# Mutations in a minibinder against a Nocardia DUF1801 protein

The starting design is a helical minibinder of 91 residues that lies across strands and loops of its target, a DUF1801 domain-containing protein from Nocardia.

Starting design: MLEELLKELVEIFEKLKKKGVKKIELEFDDEGLSVFQDLIEQLIFQFFDGVYTLEEFKKRLKKILEQFNPDPVKSFLKKSKEEYKKYLEKQ

Target: MTAPDPTDIEEYLAGVDGRRAEELRLLHSVIRTSAPGFAPVLVESGGAPLLGYGLLPYKSKSMKQPSEWPVVSLAPRKNYVSLYISAVIDGRYVPEIHADRLGKVSCGKSCIRFKRLTDLNLDAIGEILADLEKRWRAGEKLYGEH

Folding the sequences together gives this model.
Amino acid sequence: MTAPDPTDIEEYLAGVDGRRAEELRLLHSVIRTSAPGFAPVLVESGGAPLLGYGLLPYKSKSMKQPSEWPVVSLAPRKNYVSLYISAVIDGRYVPEIHADRLGKVSCGKSCIRFKRLTDLNLDAIGEILADLEKRWRAGEKLYGEH
Amino acid sequence: MLEELLKELVEIFEKLKKKGVKKIELEFDDEGLSVFQDLIEQLIFQFFDGVYTLEEFKKRLKKILEQFNPDPVKSFLKKSKEEYKKYLEKQ
Repeated sequence: MTAPDPTDIEEYLAGVDGRRAEELRLLHSVIRTSAPGFAPVLVESGGAPLLGYGLLPYKSKSMKQPSEWPVVSLAPRKNYVSLYISAVIDGRYVPEIHADRLGKVSCGKSCIRFKRLTDLNLDAIGEILADLEKRWRAGEKLYGEH
Repeated sequence: MLEELLKELVEIFEKLKKKGVKKIELEFDDEGLSVFQDLIEQLIFQFFDGVYTLEEFKKRLKKILEQFNPDPVKSFLKKSKEEYKKYLEKQ
């Protein structure tokens, strides 16, 4: 299943805690508005579903087969939400580049972790995603060079 | 070969969990595996936090790692052993 029905996305959210589901719906709206070309998709990571956006070709020399991976994905956790932005610009993960602008978050390389949506700088997220979509439409390889 | 590497990895993280470790930081050299770095670290953190049984942790880690040739998985194992050794040296 390469592009799930919007109903499938709502079914995913229906199994999430009510407050968390509301936060994911709002973030979903920001992603869709800022980067409409990054279509939503349900993918699996370690056997668990993730809500992803912008399923793009991905291959590195170390992989057995070419694959696809979403540029943006969301995972609700027990006490926080993980927002993944897997894009690489000039050898650095996008969340690393922008770490100081993201709000009250814990930031890894590709992962932005926040407890409440109000902790996240949504304006910055929107700007980042719009820039990534623009780069992608211009032909830039968002997963770095292979 | 993956099952053997996976078994060794799981043993390292089980030992760390039993010692009360709550967080581990990994730095992958492999470009492909690095895409999954935060997902793998999060999976390990959830295992440490008791979210998954040992078998469920192993199953989920396998699903990520089976996409890769053995070399990046061997490198991951080597770095995991180094992190375990660093932890022991701090004790």

All structures and outcomes here are predicted rather than measured, so real binding may differ.

The binder's second helix sets F36, D38, L39 and Q42 against a surface that includes target W69, Y80, Y84 and C111. The loop before it reaches target Y58 and Y93. The third helix rests on target G46, and binder residues 67 to 69 follow the target loop from S62 to K64. Each variant is made from the running best, initially this design.

## R to T at position 60, Q to Y at position 67

What follows from these two mutations in the third helix?

The pair is computed to be unfavorable. Originally, R60 hydrogen-bonds to the backbone of target G46, and Q67 pairs backbones with target K64. The variant cannot be placed reliably, so its contacts offer no explanation.

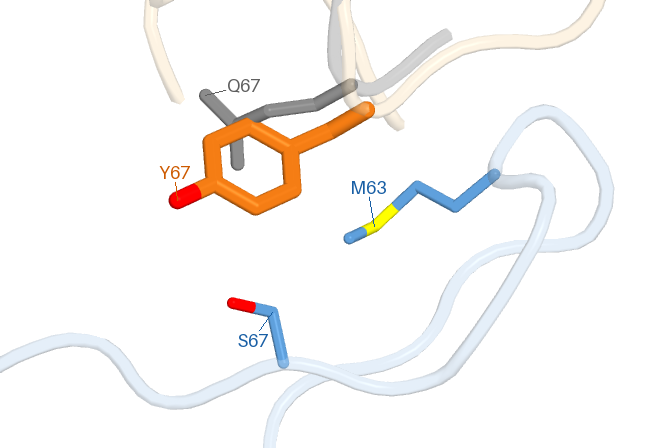
Q to Y at position 67 near target M63 and S67, with the old side chain gray, the new one orange and target residues blue. Here and below, any dashes link polar atoms that lie close in one sampled model; the text counts only contacts that most of the models share.

## L to M at position 33, E to W at position 66

Do a loop methionine and a bulky ring in the third helix matter?

The computed effect is neutral. Neither residue at position 33 keeps a steady target contact. E66 grazes target K64, while W66 bonds to it through the backbone, which requires no aromatic ring.

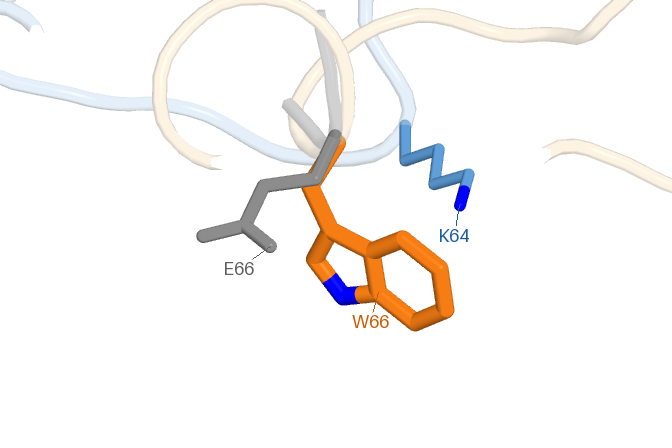
E to W at position 66 beside target K64.

## S to V at position 34, R to S at position 60

How does the binder fare with one serine removed and another introduced?

It is predicted to fare about the same. V34 packs against target Y93, replacing a backbone hydrogen bond. S60 keeps the arginine's bond and packing with target G46, suggesting that this contact needs neither length nor charge.

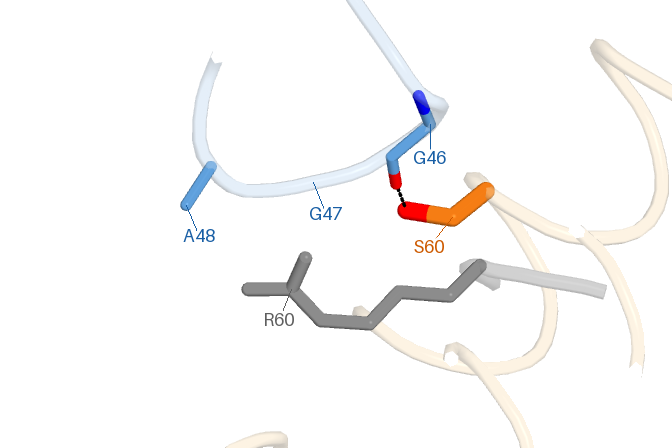
R to S at position 60 beside target G46, G47 and A48.

## Q to E at position 67, F to N at position 68

What if the end of the third helix and the next loop become more polar?

The result is computed to be strongly unfavorable. Q67 originally bonds to target K64, and F68 lies against target S62 and M63. Losing the ring may remove important packing, but the variant has no dependable placement to confirm this.

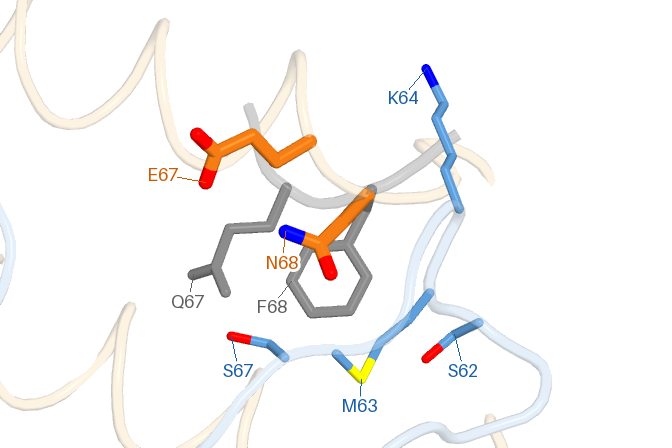
F to N at position 68 and Q to E at position 67, with target S62, M63, K64 and S67.

## S to D at position 34, K to Q at position 63

Does adding an acid while removing a positive charge make a difference?

The prediction is essentially unchanged. D34 retains the backbone bond to target Y93, while Q63 only brushes target G46, where the lysine packs. The binder shifts and loses a few other contacts at no evident cost.

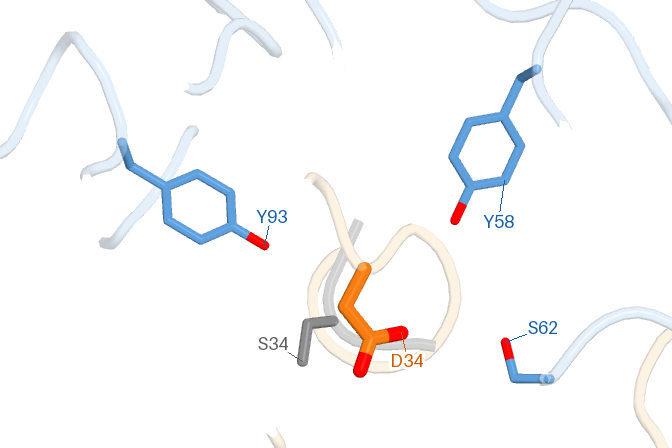
S to D at position 34 with target Y58, S62 and Y93.

## L to Y at position 39, Q to D at position 42

What do a tyrosine and an aspartate do on the second helix?

They are computed to be strongly favorable, and this variant becomes the running best. Y39 keeps the leucine's packing against target W69 and Y84, reaches target L50, and hydrogen-bonds to target W69 and S73. A ring with a polar tip seems to suit this partly polar pocket.

Where Q42 engages only target Y80, D42 adds salt bridges to target R77 and R113 and hydrogen bonds to target S82 and Y84. Arginines and hydroxyls are natural partners for a carboxylate. The mutations arrive together, so their shares of the gain are unknown.

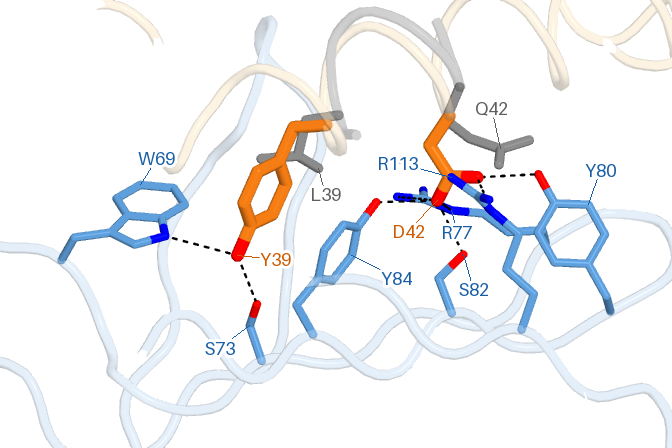
Q to D at position 42 and L to Y at position 39, with target W69, S73, R77, Y80, S82, Y84 and R113.

## S to W at position 34, N to Y at position 69

How do large aromatics fare in two binder loops?

This variant is computed to be unfavorable. W34 gains packing against target V88 and Y93 but gives up the serine's bond to target Y58. Y69 loses the asparagine's bonds to target S62. The added packing apparently fails to repay these losses.

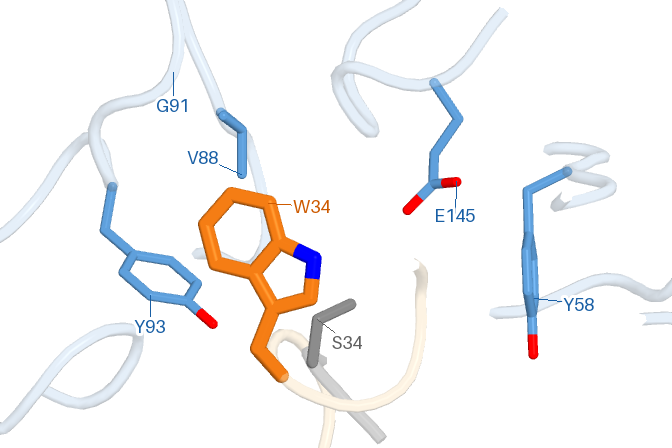
S to W at position 34 with target Y58, V88 and Y93.

## E to D at position 31, F to L at position 68

Does size matter when an acid stays acidic and a hydrophobe stays hydrophobic?

Here the computed effect is strongly unfavorable. Position 31 is marginal to the interface with either acid. L68 keeps the phenylalanine's contact with target S62 but loses target M63, and binder S34 and F36 lose contacts with target Y58. The ring may help seat the neighboring interface.

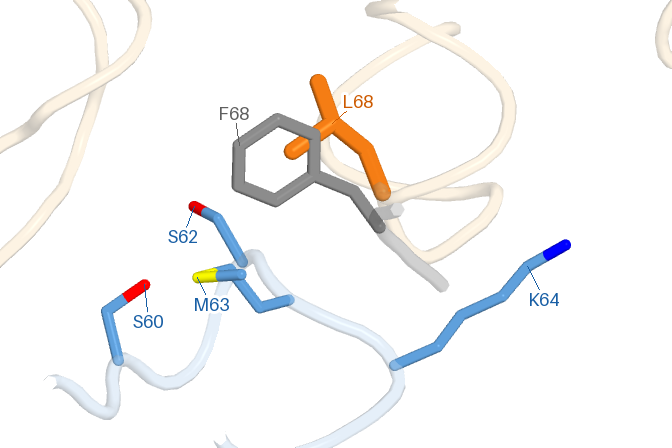
F to L at position 68 with target S60, S62, M63 and K64.

## F to M at position 36, Q to N at position 67

What comes of a more flexible hydrophobe and a shorter amide?

The pair is computed to be neutral and is not kept. M36 still packs against target W69, though no longer against target Y58. N67 preserves the backbone pairing with target K64, which may explain the tolerance.

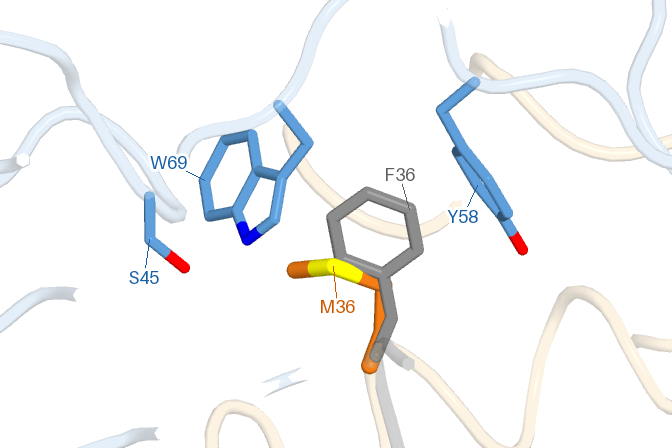
F to M at position 36 with target S45, Y58 and W69.

## D to A at position 42, N to G at position 69

What happens when two polar side chains are cut back?

The trimming is computed to be strongly unfavorable. A42 cannot make the aspartate's salt bridges or side-chain hydrogen bonds, while G69 keeps only the backbone pairing with target S62. The lost acid is a likely cause, though glycine may also loosen its loop.

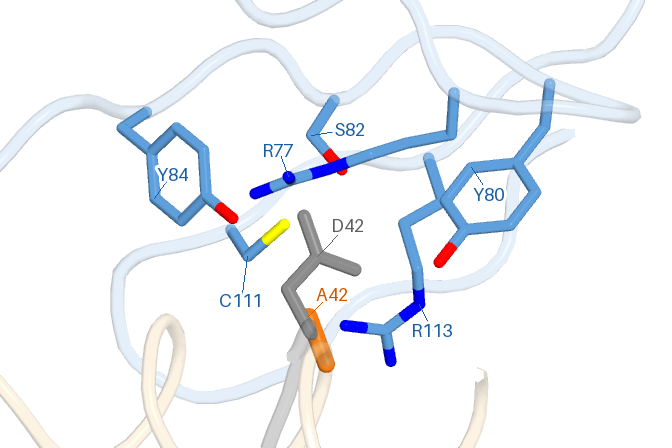
D to A at position 42 with target R77, Y80, S82, Y84 and R113.

## F to L at position 36, N to L at position 69

How does leucine serve at these helix and loop positions?

The prediction is strongly unfavorable. L36 loses the ring's packing against target Y58 and W69. L69 merely skims target S60, without the bonds to target S62. As with tyrosine there, a side-chain mutation seems able to disturb a backbone contact.

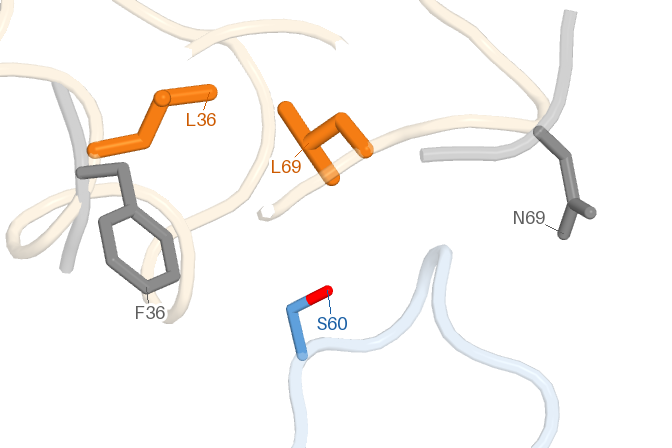
N to L at position 69 and F to L at position 36 with target S60, the old binder overlaid on the new pose.

## Q to E at position 37, P to K at position 72

What is the effect of new charges on the second and fourth helices?

They are computed to be unfavorable. E37 turns a glancing contact with target K109 into a salt bridge, and K72 rests on target S62 as proline does. However, binder E41 loses its salt bridge to target R113 and binder D49 its bond to target K78, which may outweigh the gain.

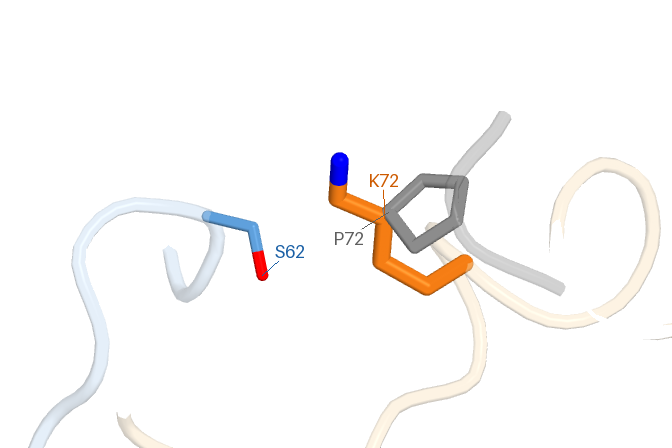
P to K at position 72 beside target S62.

## F to D at position 36, D to L at position 42

Suppose acidic and hydrophobic character trade places on the second helix: what follows?

The exchange is computed to be strongly unfavorable. D36 bonds to target Y58 but leaves target W69. L42 packs against target L50 and A75, abandoning the polar network, and the binder shifts. Each site seems to prefer its previous chemistry.

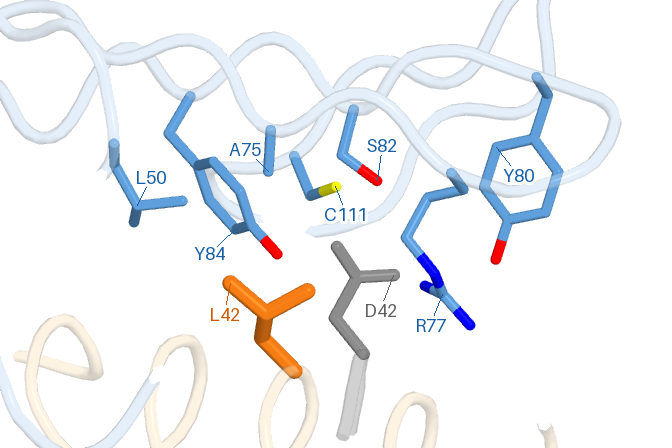
D to L at position 42 with target L50, A75, R77, Y80 and Y84.

## F to I at position 28, Q to W at position 46

What if a loop loses a ring and the second helix gains one?

The computed outcome is strongly unfavorable. I28 loses a faint contact with target K109, while W46 keeps the packing against target R77 and adds target Y80. These local changes explain little, although binder residues 34 to 36 also lose contacts, hinting at an indirect effect.

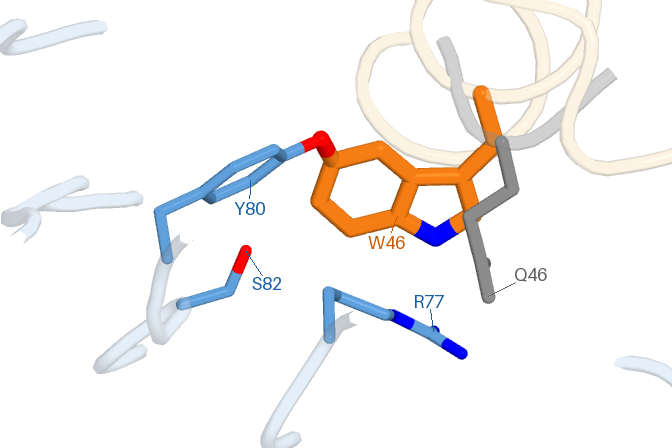
Q to W at position 46 with target R77, Y80 and S82.

## Q to D at position 46, P to V at position 72

How do aspartate and valine fare at these helical positions?

They are computed to be favorable, and both join Y39 and D42 in the running best. D46 forms a salt bridge with target R77, where glutamine only packs. V72 touches target S62 as proline does. The charge pairing is a plausible cause, but valine's contribution cannot be separated.

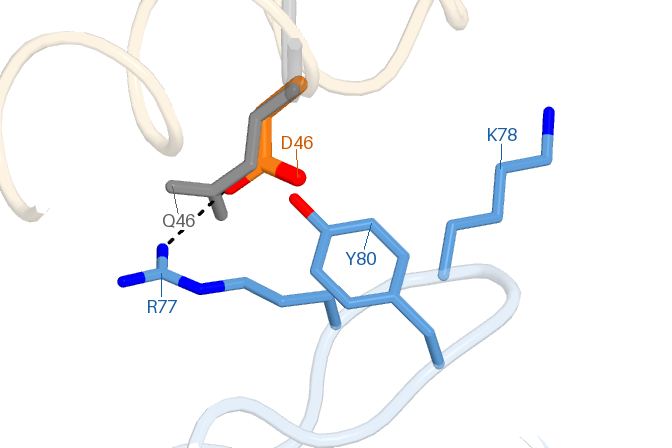
Q to D at position 46 with target R77, K78 and Y80.

## Y to W at position 39, F to I at position 68

What results from enlarging one aromatic and making another aliphatic?

The combination is computed to be strongly unfavorable. W39 packs in the same pocket but lacks the tyrosine's hydrogen bonds to target W69 and S73. I68 loses close packing with target S62 and M63. Either loss could matter.

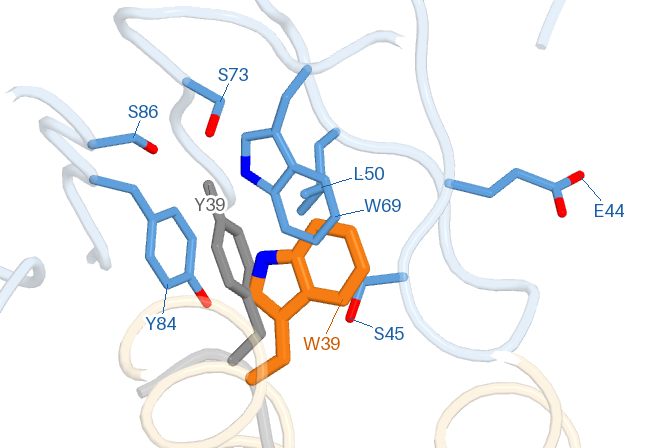
Y to W at position 39 with target S45, L50, W69, S73 and Y84.

## E to N at position 31, R to S at position 60

Does replacing two charged residues with neutral ones matter?

It does, and the computed effect is unfavorable. N31 loses the glutamate's hydrogen bond to target S60. Binder S60 retains the contacts with target G46, though binder I64 no longer packs there. Its earlier appearance in a neutral variant points tentatively to position 31.

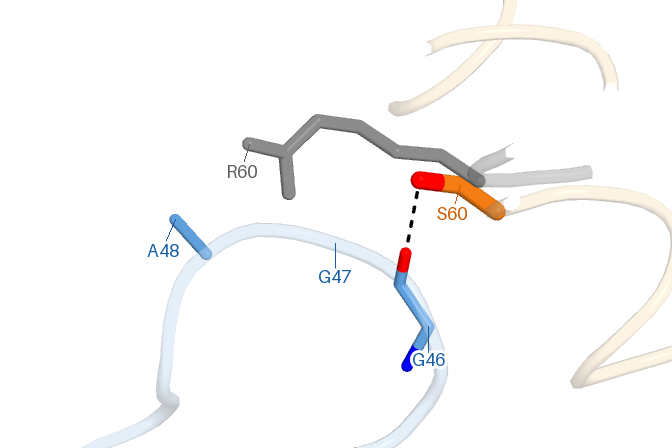
R to S at position 60 near target G46, G47 and A48.

## Y to A at position 39, R to E at position 60

How does removing a ring combine with reversing a charge?

Together they are computed to be strongly unfavorable. Of the tyrosine's contacts, A39 keeps only packing against target Y84. E60 stays on target G46 and moves its hydrogen bond to target G47, so the emptied pocket seems the likelier cause.

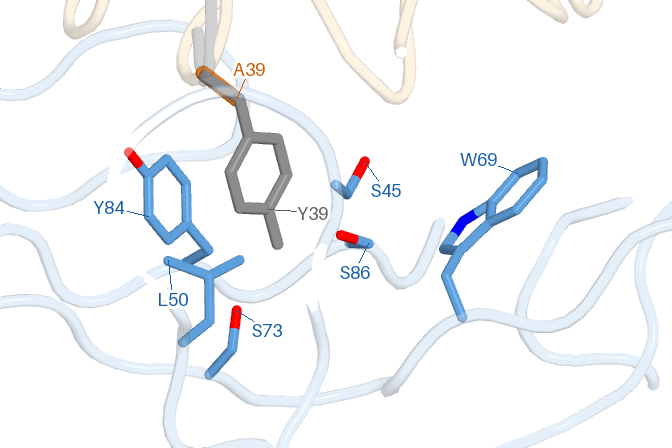
Y to A at position 39 with target L50, W69, S73 and Y84.

## Y to K at position 39, D to E at position 42

What do a lysine and a longer acid do on the second helix?

They are computed to be strongly unfavorable. K39 lies against target W69 and Y84 without the tyrosine's hydrogen bonds or its contact with target L50. E42 keeps both salt bridges but loses target Y80. Charge in the pocket and the acid's extra length may each contribute.

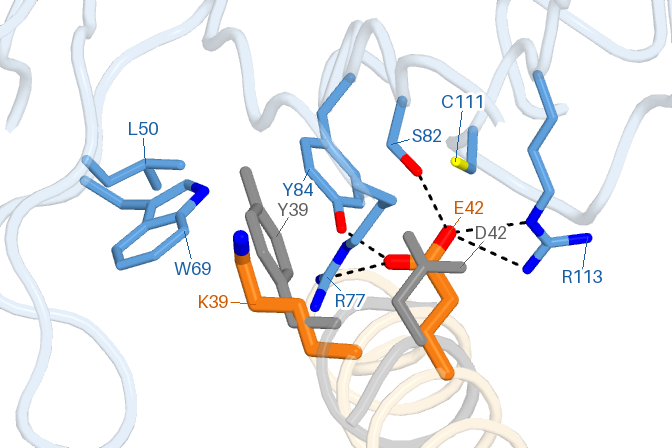
D to E at position 42 and Y to K at position 39, with target L50, W69, R77, S82, Y84 and R113.

## The overall best and what the target wants

The best design carries L to Y at position 39, Q to D at positions 42 and 46, and P to V at position 72. Relative to the start, this set is computed to be strongly favorable.

Final design: MLEELLKELVEIFEKLKKKGVKKIELEFDDEGLSVFQDYIEDLIFDFFDGVYTLEEFKKRLKKILEQFNPDVVKSFLKKSKEEYKKYLEKQ

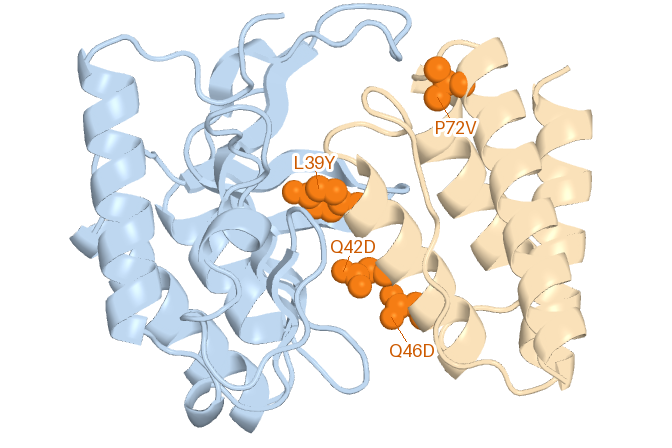
The final complex, with the target pale blue, the binder pale orange and side chains that differ from the start as orange spheres.

Because the mutations come in pairs, preferences at single positions are inferences. The predictions favor a second helix with tyrosine at position 39, packing among target L50, W69 and Y84 while bonding to target W69 and S73. They favor short acids at positions 42 and 46, both facing target R77 and the first also reaching target R113 and nearby hydroxyls. Binder D38 holds the target backbone from K109 to C111, though no variant tests it.

Position 36 appears to need a hydrophobe that reaches target W69, as phenylalanine and methionine do. Along the target loop from S60 to K64, the predictions favor keeping binder E31, the ring of F68 and the backbone bonds at positions 67 and 69.

They disfavor variants that replace Y39 or F68, remove the acid at position 42, or put bulky residues at positions 46 or 69, even when new contacts appear elsewhere.